Interviewer: We start with a nanobody and its target, a PEP-utilising enzyme mobile domain-containing protein from Arachnida.

The target sequence is: MAPGSMMRGTPVCAGQVKAPVCVVTTLEDADQIQQGDILVTYATDVGWSPYFPLLGGIVTELGGLISHGAVIAREFGLPSIVGVHGATRQFQSGQIVLLDGSQGTIGLAVAE

The starting nanobody is: EVQLLESGGGEVQPGGSLRLSCAASGFTVSSNYMSWYRQAPGKQREWVSTISRNGKTYYAESVKGRFTISRDNAKNTLYLQMSSLRAEDTAVYYCAAYIYDYFRGENQLYWGQGTLVTVKP

How do they fit together?

Designer: All structures and outcomes here are computed, and none has been measured in an experiment. Numbering runs sequentially along each chain, with no antibody scheme. In the binder's CDR1, Y33 lies against target P20, C22, Q34 and D37. CDR2 meets the target's helix and loop from D29 to Q34, along with Q92 to G94. In CDR3, Y98 rests on the target strand from K18 to P20, and Y100 on target Q35. Framework residues, including W47 and W111, extend the interface.

Interviewer: That is our working design. What are Y33L and Y100L together likely to do to binding?

Designer: Likely diminish it greatly. Binder Y33 hydrogen-bonds to target D37, and Y100 covers target Q35. Leucine offers neither a hydroxyl nor a flat ring. The variant has no reliable pose from which to read new contacts, and this round cannot divide the blame between the replacements.

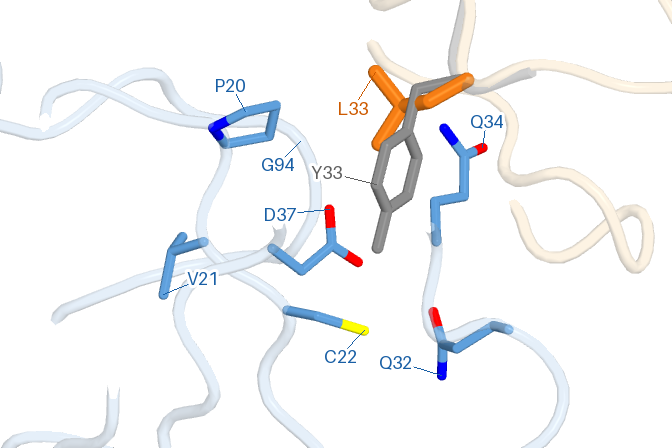
Y33L is overlaid on the earlier pose near target P20, C22, Q34 and D37, with the old side chain gray, the new one orange and target residues blue. Throughout, dashed lines are the polar contacts of just the one model drawn; the description keeps to bonds found in a majority of the models.

Interviewer: Is the N32S variant worse at binding than the working design?

Designer: Yes, it is predicted to be worse. Either side chain at this CDR1 position only grazes target Q34. Elsewhere, binder T50 loses contact with target S93, and binder S52 loses its hydrogen bond to target Q32. The asparagine may help position the binding loops, though that is an inference.

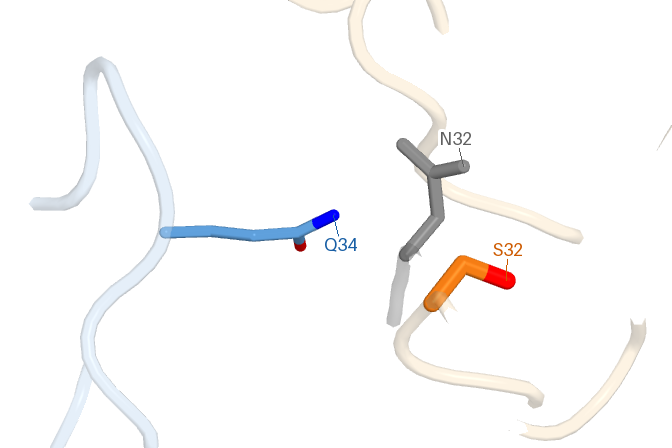
N32S is shown beside target Q34.

Interviewer: If we swap in Y100T, does the binder hold onto the target any differently?

Designer: Yes, it is expected to lose much of its hold. The tyrosine lies against target Q35, whereas the threonine variant cannot be placed with confidence. A short, branched side chain probably cannot cover that loop as a ring does.

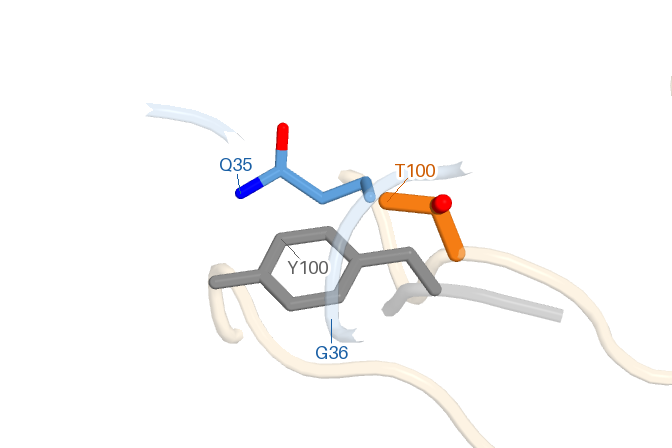
Y100T is overlaid on the earlier pose near target Q35 and G36.

Interviewer: Suppose I say Y58S would impair recognition of the target. True?

Designer: Not true; predicted recognition stays steady. In CDR2, Y58 hydrogen-bonds to target Q32 and rests on Q92 and S93. Serine still touches Q92 and bonds to the backbone of S93. That new bond may offset the losses, which include binder Y33's contact with target C22 and binder T50's with target S93. With no gain, we keep tyrosine.

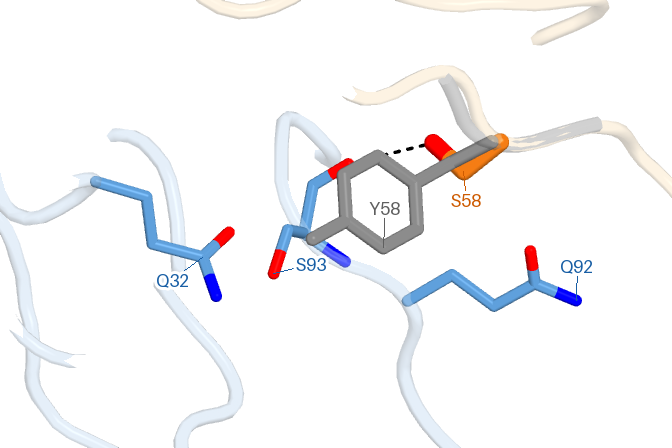
Y58S is shown with target Q32, Q92 and S93.

Interviewer: Would the R53Y variant bind weaker than the working design, or stronger?

Designer: Much weaker, by the prediction. R53 in CDR2 hydrogen-bonds to the backbone of target D31 and I33 and leans on Q34. Arginine's flexible reach and multiple donors suit backbone carbonyls. A rigid tyrosine presumably cannot reproduce that arrangement, and no dependable pose emerges.

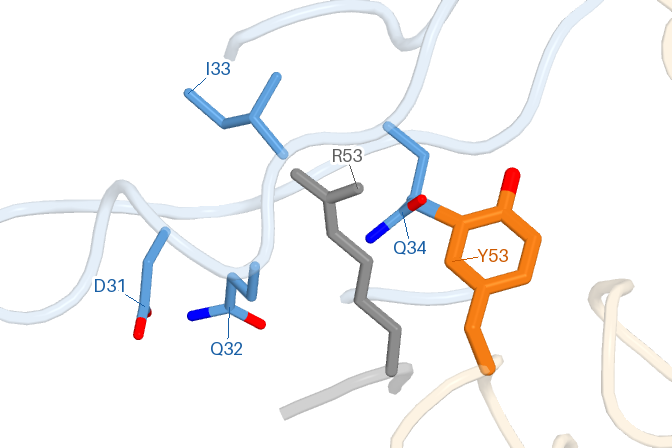
R53Y is shown with target D31, Q32, I33 and Q34.

Interviewer: What is Y100S with Y102T likely to do to binding?

Designer: Likely diminish it sharply. Both CDR3 tyrosines face target Q35, Y100 closely and Y102 only marginally. With small polar residues there, the binder's placement becomes uncertain. This agrees with Y100T, although the replacement at 102 may contribute too.

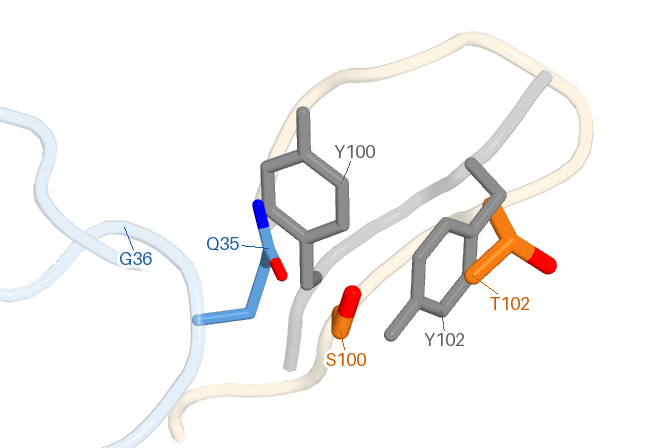
Y100S and Y102T are overlaid on the earlier pose near target Q35 and G36.

Interviewer: Is a variant with S31F and N54Q worse at binding than the working design?

Designer: Yes, far worse in the prediction. Binder S31 only brushes target Q34, while binder N54 hydrogen-bonds to target D31 and touches Q32. Glutamine's extra length could spoil that bond, or phenylalanine's bulk could disturb CDR1. Without a trustworthy pose or separate replacements, I cannot say which.

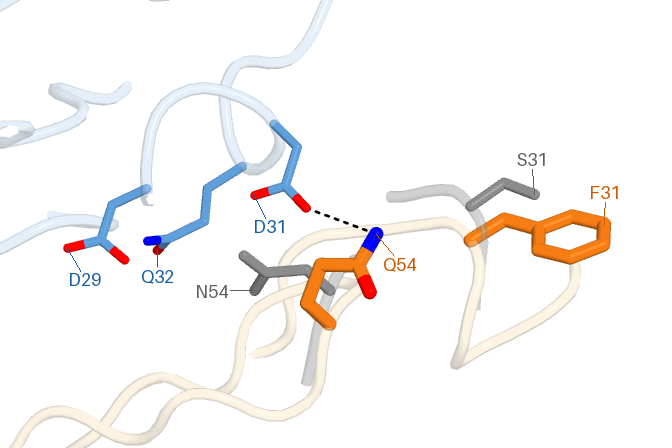
N54Q and S31F are shown with target D29, D31 and Q32.

Interviewer: If we swap in Y98R, does the binder hold on any differently?

Designer: Yes, its modelled hold falls steeply. Y98 hydrogen-bonds to the backbone of target K18 and lies over A19 and P20. An aromatic ring suits those small nonpolar residues, and a flexible, charged arginine is probably a poor substitute. The variant has no convincing placement.

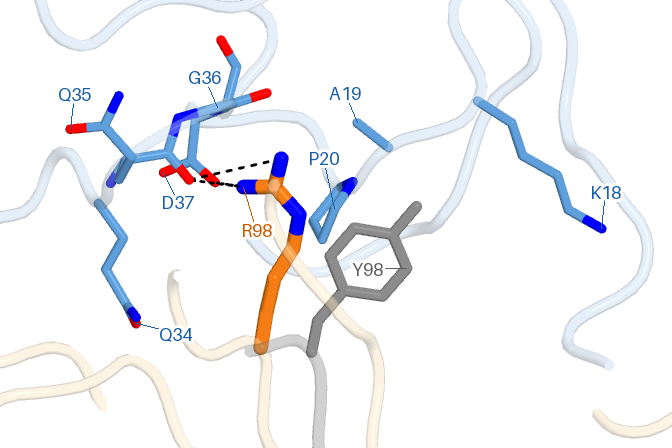
Y98R is shown with target K18 to P20 and Q34 to D37.

Interviewer: R53Y together with Y59L would impair recognition. True?

Designer: True, predicted recognition is badly impaired. Binder R53's bonds to the target backbone are again at stake, and the pose is unresolved. Binder Y59 bonds to target Q92 through its own backbone, which leucine could in principle do too. Since R53Y alone is so damaging, we learn little about position 59.

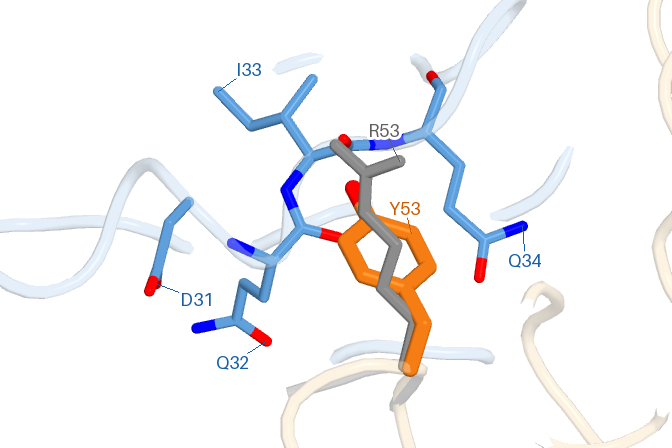
R53Y is overlaid on the earlier pose near target D31 to Q34.

Interviewer: Would the S31E variant bind weaker or stronger?

Designer: Probably neither; the predictions are roughly equal. Glutamate, like serine, scarcely reaches target Q34, so its charge has no evident partner. Binder S52 loses its hydrogen bond to target Q32 without a clear penalty. The starting sequence remains the working design.

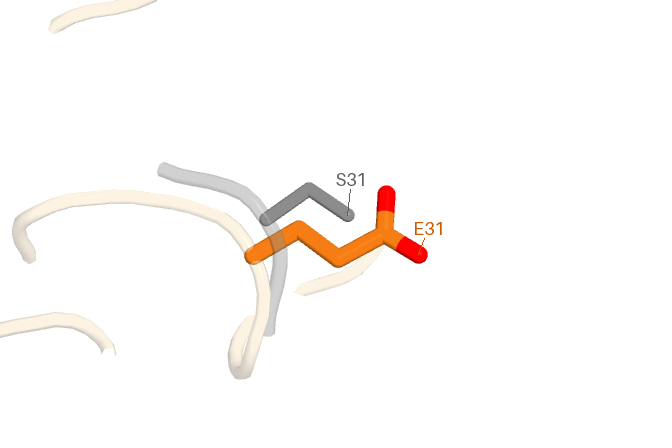
S31E is shown with no target residue near enough to draw.

Interviewer: What are Y33R and S52V together likely to do to binding?

Designer: Likely enhance it, and this becomes the working design. Binder R33 gives up tyrosine's contacts with target P20 and C22, but keeps its backbone hydrogen bond and contact with Q34 and forms a salt bridge with D37. Binder V52 still touches target Q32 but cannot hydrogen-bond to it. Framework Y37 gains contact with target A111, while binder N54 stops resting on target Q32. The charge pairing is a plausible cause, but this round alone cannot separate the replacements.

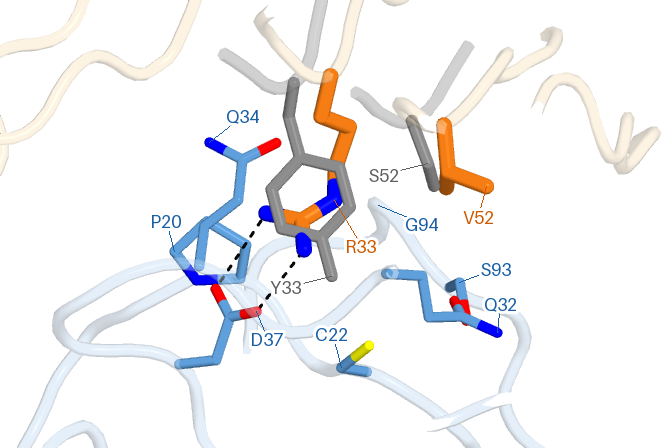
Y33R and S52V are shown with target P20, C22, Q32, Q34 and D37.

Interviewer: Is the V52S variant, which restores serine, worse than this working design?

Designer: No, it is predicted to be better, and we carry it forward. Serine recovers the hydrogen bond to target Q32, and binder N54 settles against Q32 again, although binder Y102 loses contact with target Q35. A small hydroxyl seems to suit that glutamine better than valine's methyl groups. Y33R is now the only change from the start, so it earns the credit for the earlier gain.

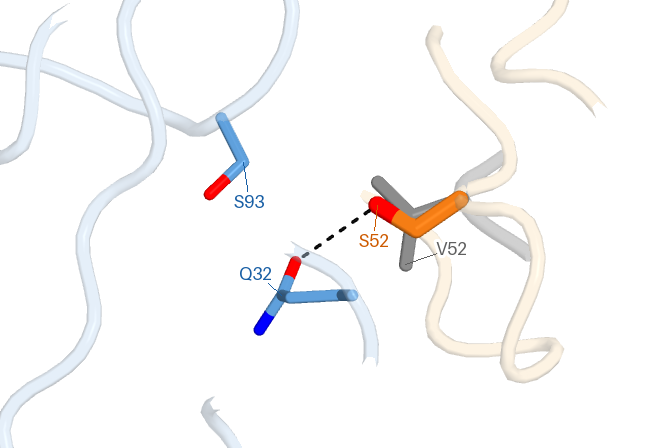
V52S is shown with target Q32 and S93.

Interviewer: If we swap in Y98L, does the binder hold on any differently?

Designer: Yes, it is expected to hold far less well. Leucine is nonpolar, but it lacks the hydroxyl and reach with which tyrosine can bond to the backbone of target K18, and no reliable pose is found. Hydrophobicity alone appears insufficient in this working design.

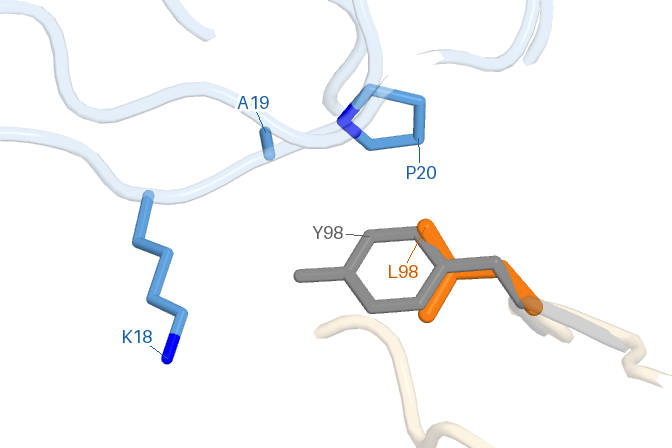
Y98L is shown with target K18, A19 and P20.

Interviewer: Y98L combined with R104L would impair recognition. True?

Designer: True, the predicted loss is large. Here binder L98 touches only target P20, giving up A19 and the bond to K18. Position 104 in CDR3 has no lasting target contact as either residue. Framework W111 gains a hydrogen bond to the backbone of target E112, which apparently does not compensate.

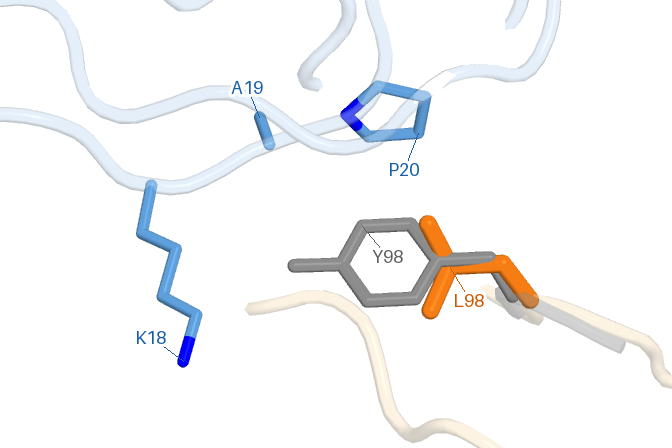
Y98L in the paired variant is shown with target K18, A19 and P20.

Interviewer: Would the N54K variant bind weaker than the working design, or stronger?

Designer: Weaker, most likely. Lysine might seem a natural partner for target D31, but in the model it merely touches that residue, losing asparagine's hydrogen bond and its contact with target Q32. Binder S52 also lets go of Q32, and binder K56 fits less closely against target D29. I infer that length and bonding geometry matter more here than opposite charge.

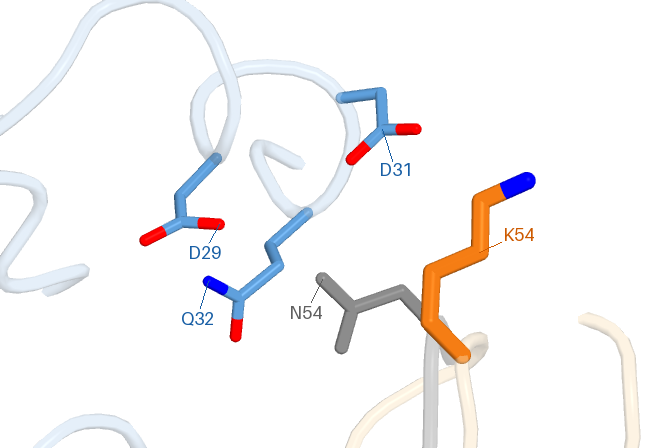
N54K is shown with target D29, D31 and Q32.

Interviewer: What is Y58N likely to do to binding?

Designer: Likely nothing. Asparagine stays against target Q92 and S93 but drops the hydrogen bond to Q32. Binder R33 and N54 gain packing with target P20 and D31 respectively, while binder S52 and K56 lose it with target Q32 and D29. As with Y58S, the ring seems dispensable, and the working design is unchanged.

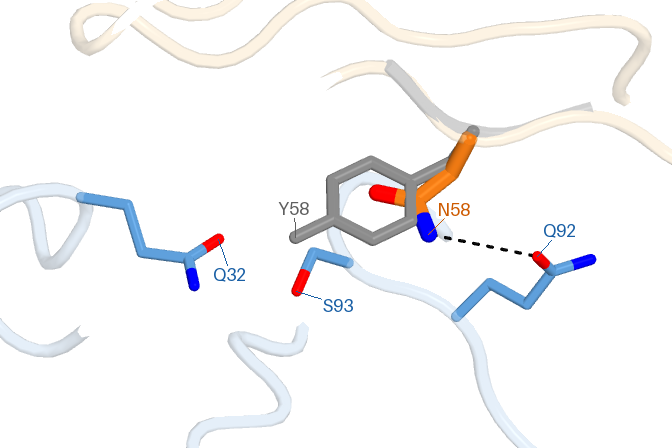
Y58N is shown with target Q32, Q92 and S93.

Interviewer: Is a variant with R33Y and Y98L worse at binding than the working design?

Designer: No, they are predicted to be comparable. The binder shifts, and L98 now lies against target K18, A19, P20 and I96. Binder Y33 touches target P20 and hydrogen-bonds to D37 in place of the salt bridge. Binder W47 and T50 make new contacts with target G94, and binder Q44 with target P3, while binder S52 leaves target Q32. The shift may explain why leucine is tolerated here, so a replacement's cost can depend on its neighbours. Neither change is kept.

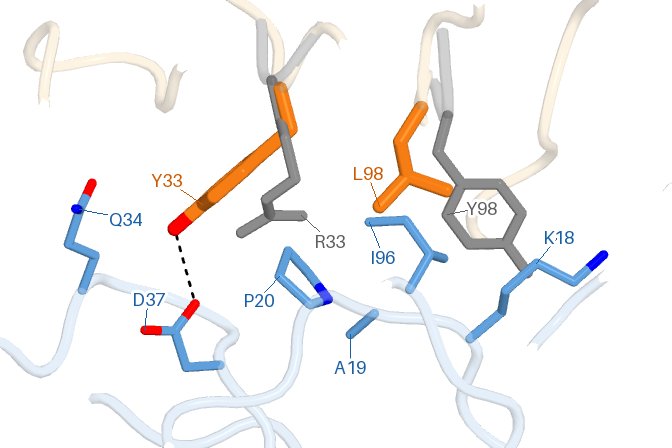
R33Y and Y98L are shown near target K18 to P20, Q34, D37 and I96, with the old binder overlaid on the new pose.

Interviewer: Which design comes out best overall?

Designer: The starting nanobody with Y33R alone. It is predicted to bind far better than the start, with moderate confidence in the modelled interface.

Its sequence is: EVQLLESGGGEVQPGGSLRLSCAASGFTVSSNRMSWYRQAPGKQREWVSTISRNGKTYYAESVKGRFTISRDNAKNTLYLQMSSLRAEDTAVYYCAAYIYDYFRGENQLYWGQGTLVTVKP

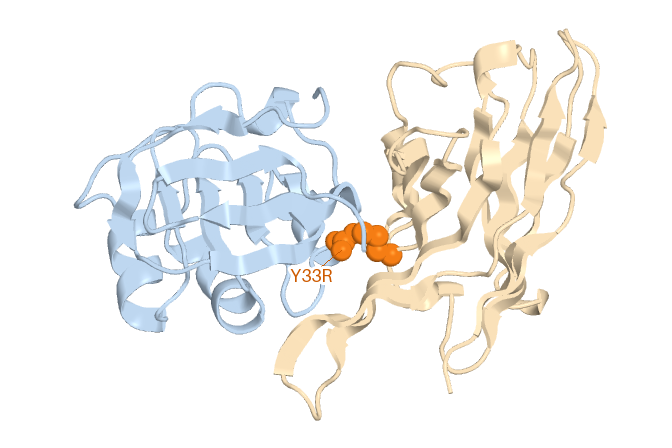
The whole final complex shows the target in pale blue, the binder in pale orange and the Y33R side chain as orange spheres.

Interviewer: So what does this target want from a binder?

Designer: The predictions favor arginine at binder position 33, paired with target D37, and arginine at 53, bonded to the backbone of target D31 and I33. They favor compact hydrogen-bonding residues nearby, serine at 52 for target Q32 and asparagine at 54 for target D31. In CDR3 they favor tyrosine at 98, over target K18 to P20, and at 100, against target Q35. Binder position 58 accepts serine or asparagine, and 31 accepts glutamate.

They argue against tyrosine at binder position 53, valine at 52, lysine at 54, small polar residues at 100, and serine at 32 despite that position's slight contact. At 98 they disfavor arginine, and tolerate leucine only alongside tyrosine at 33, in a shifted pose.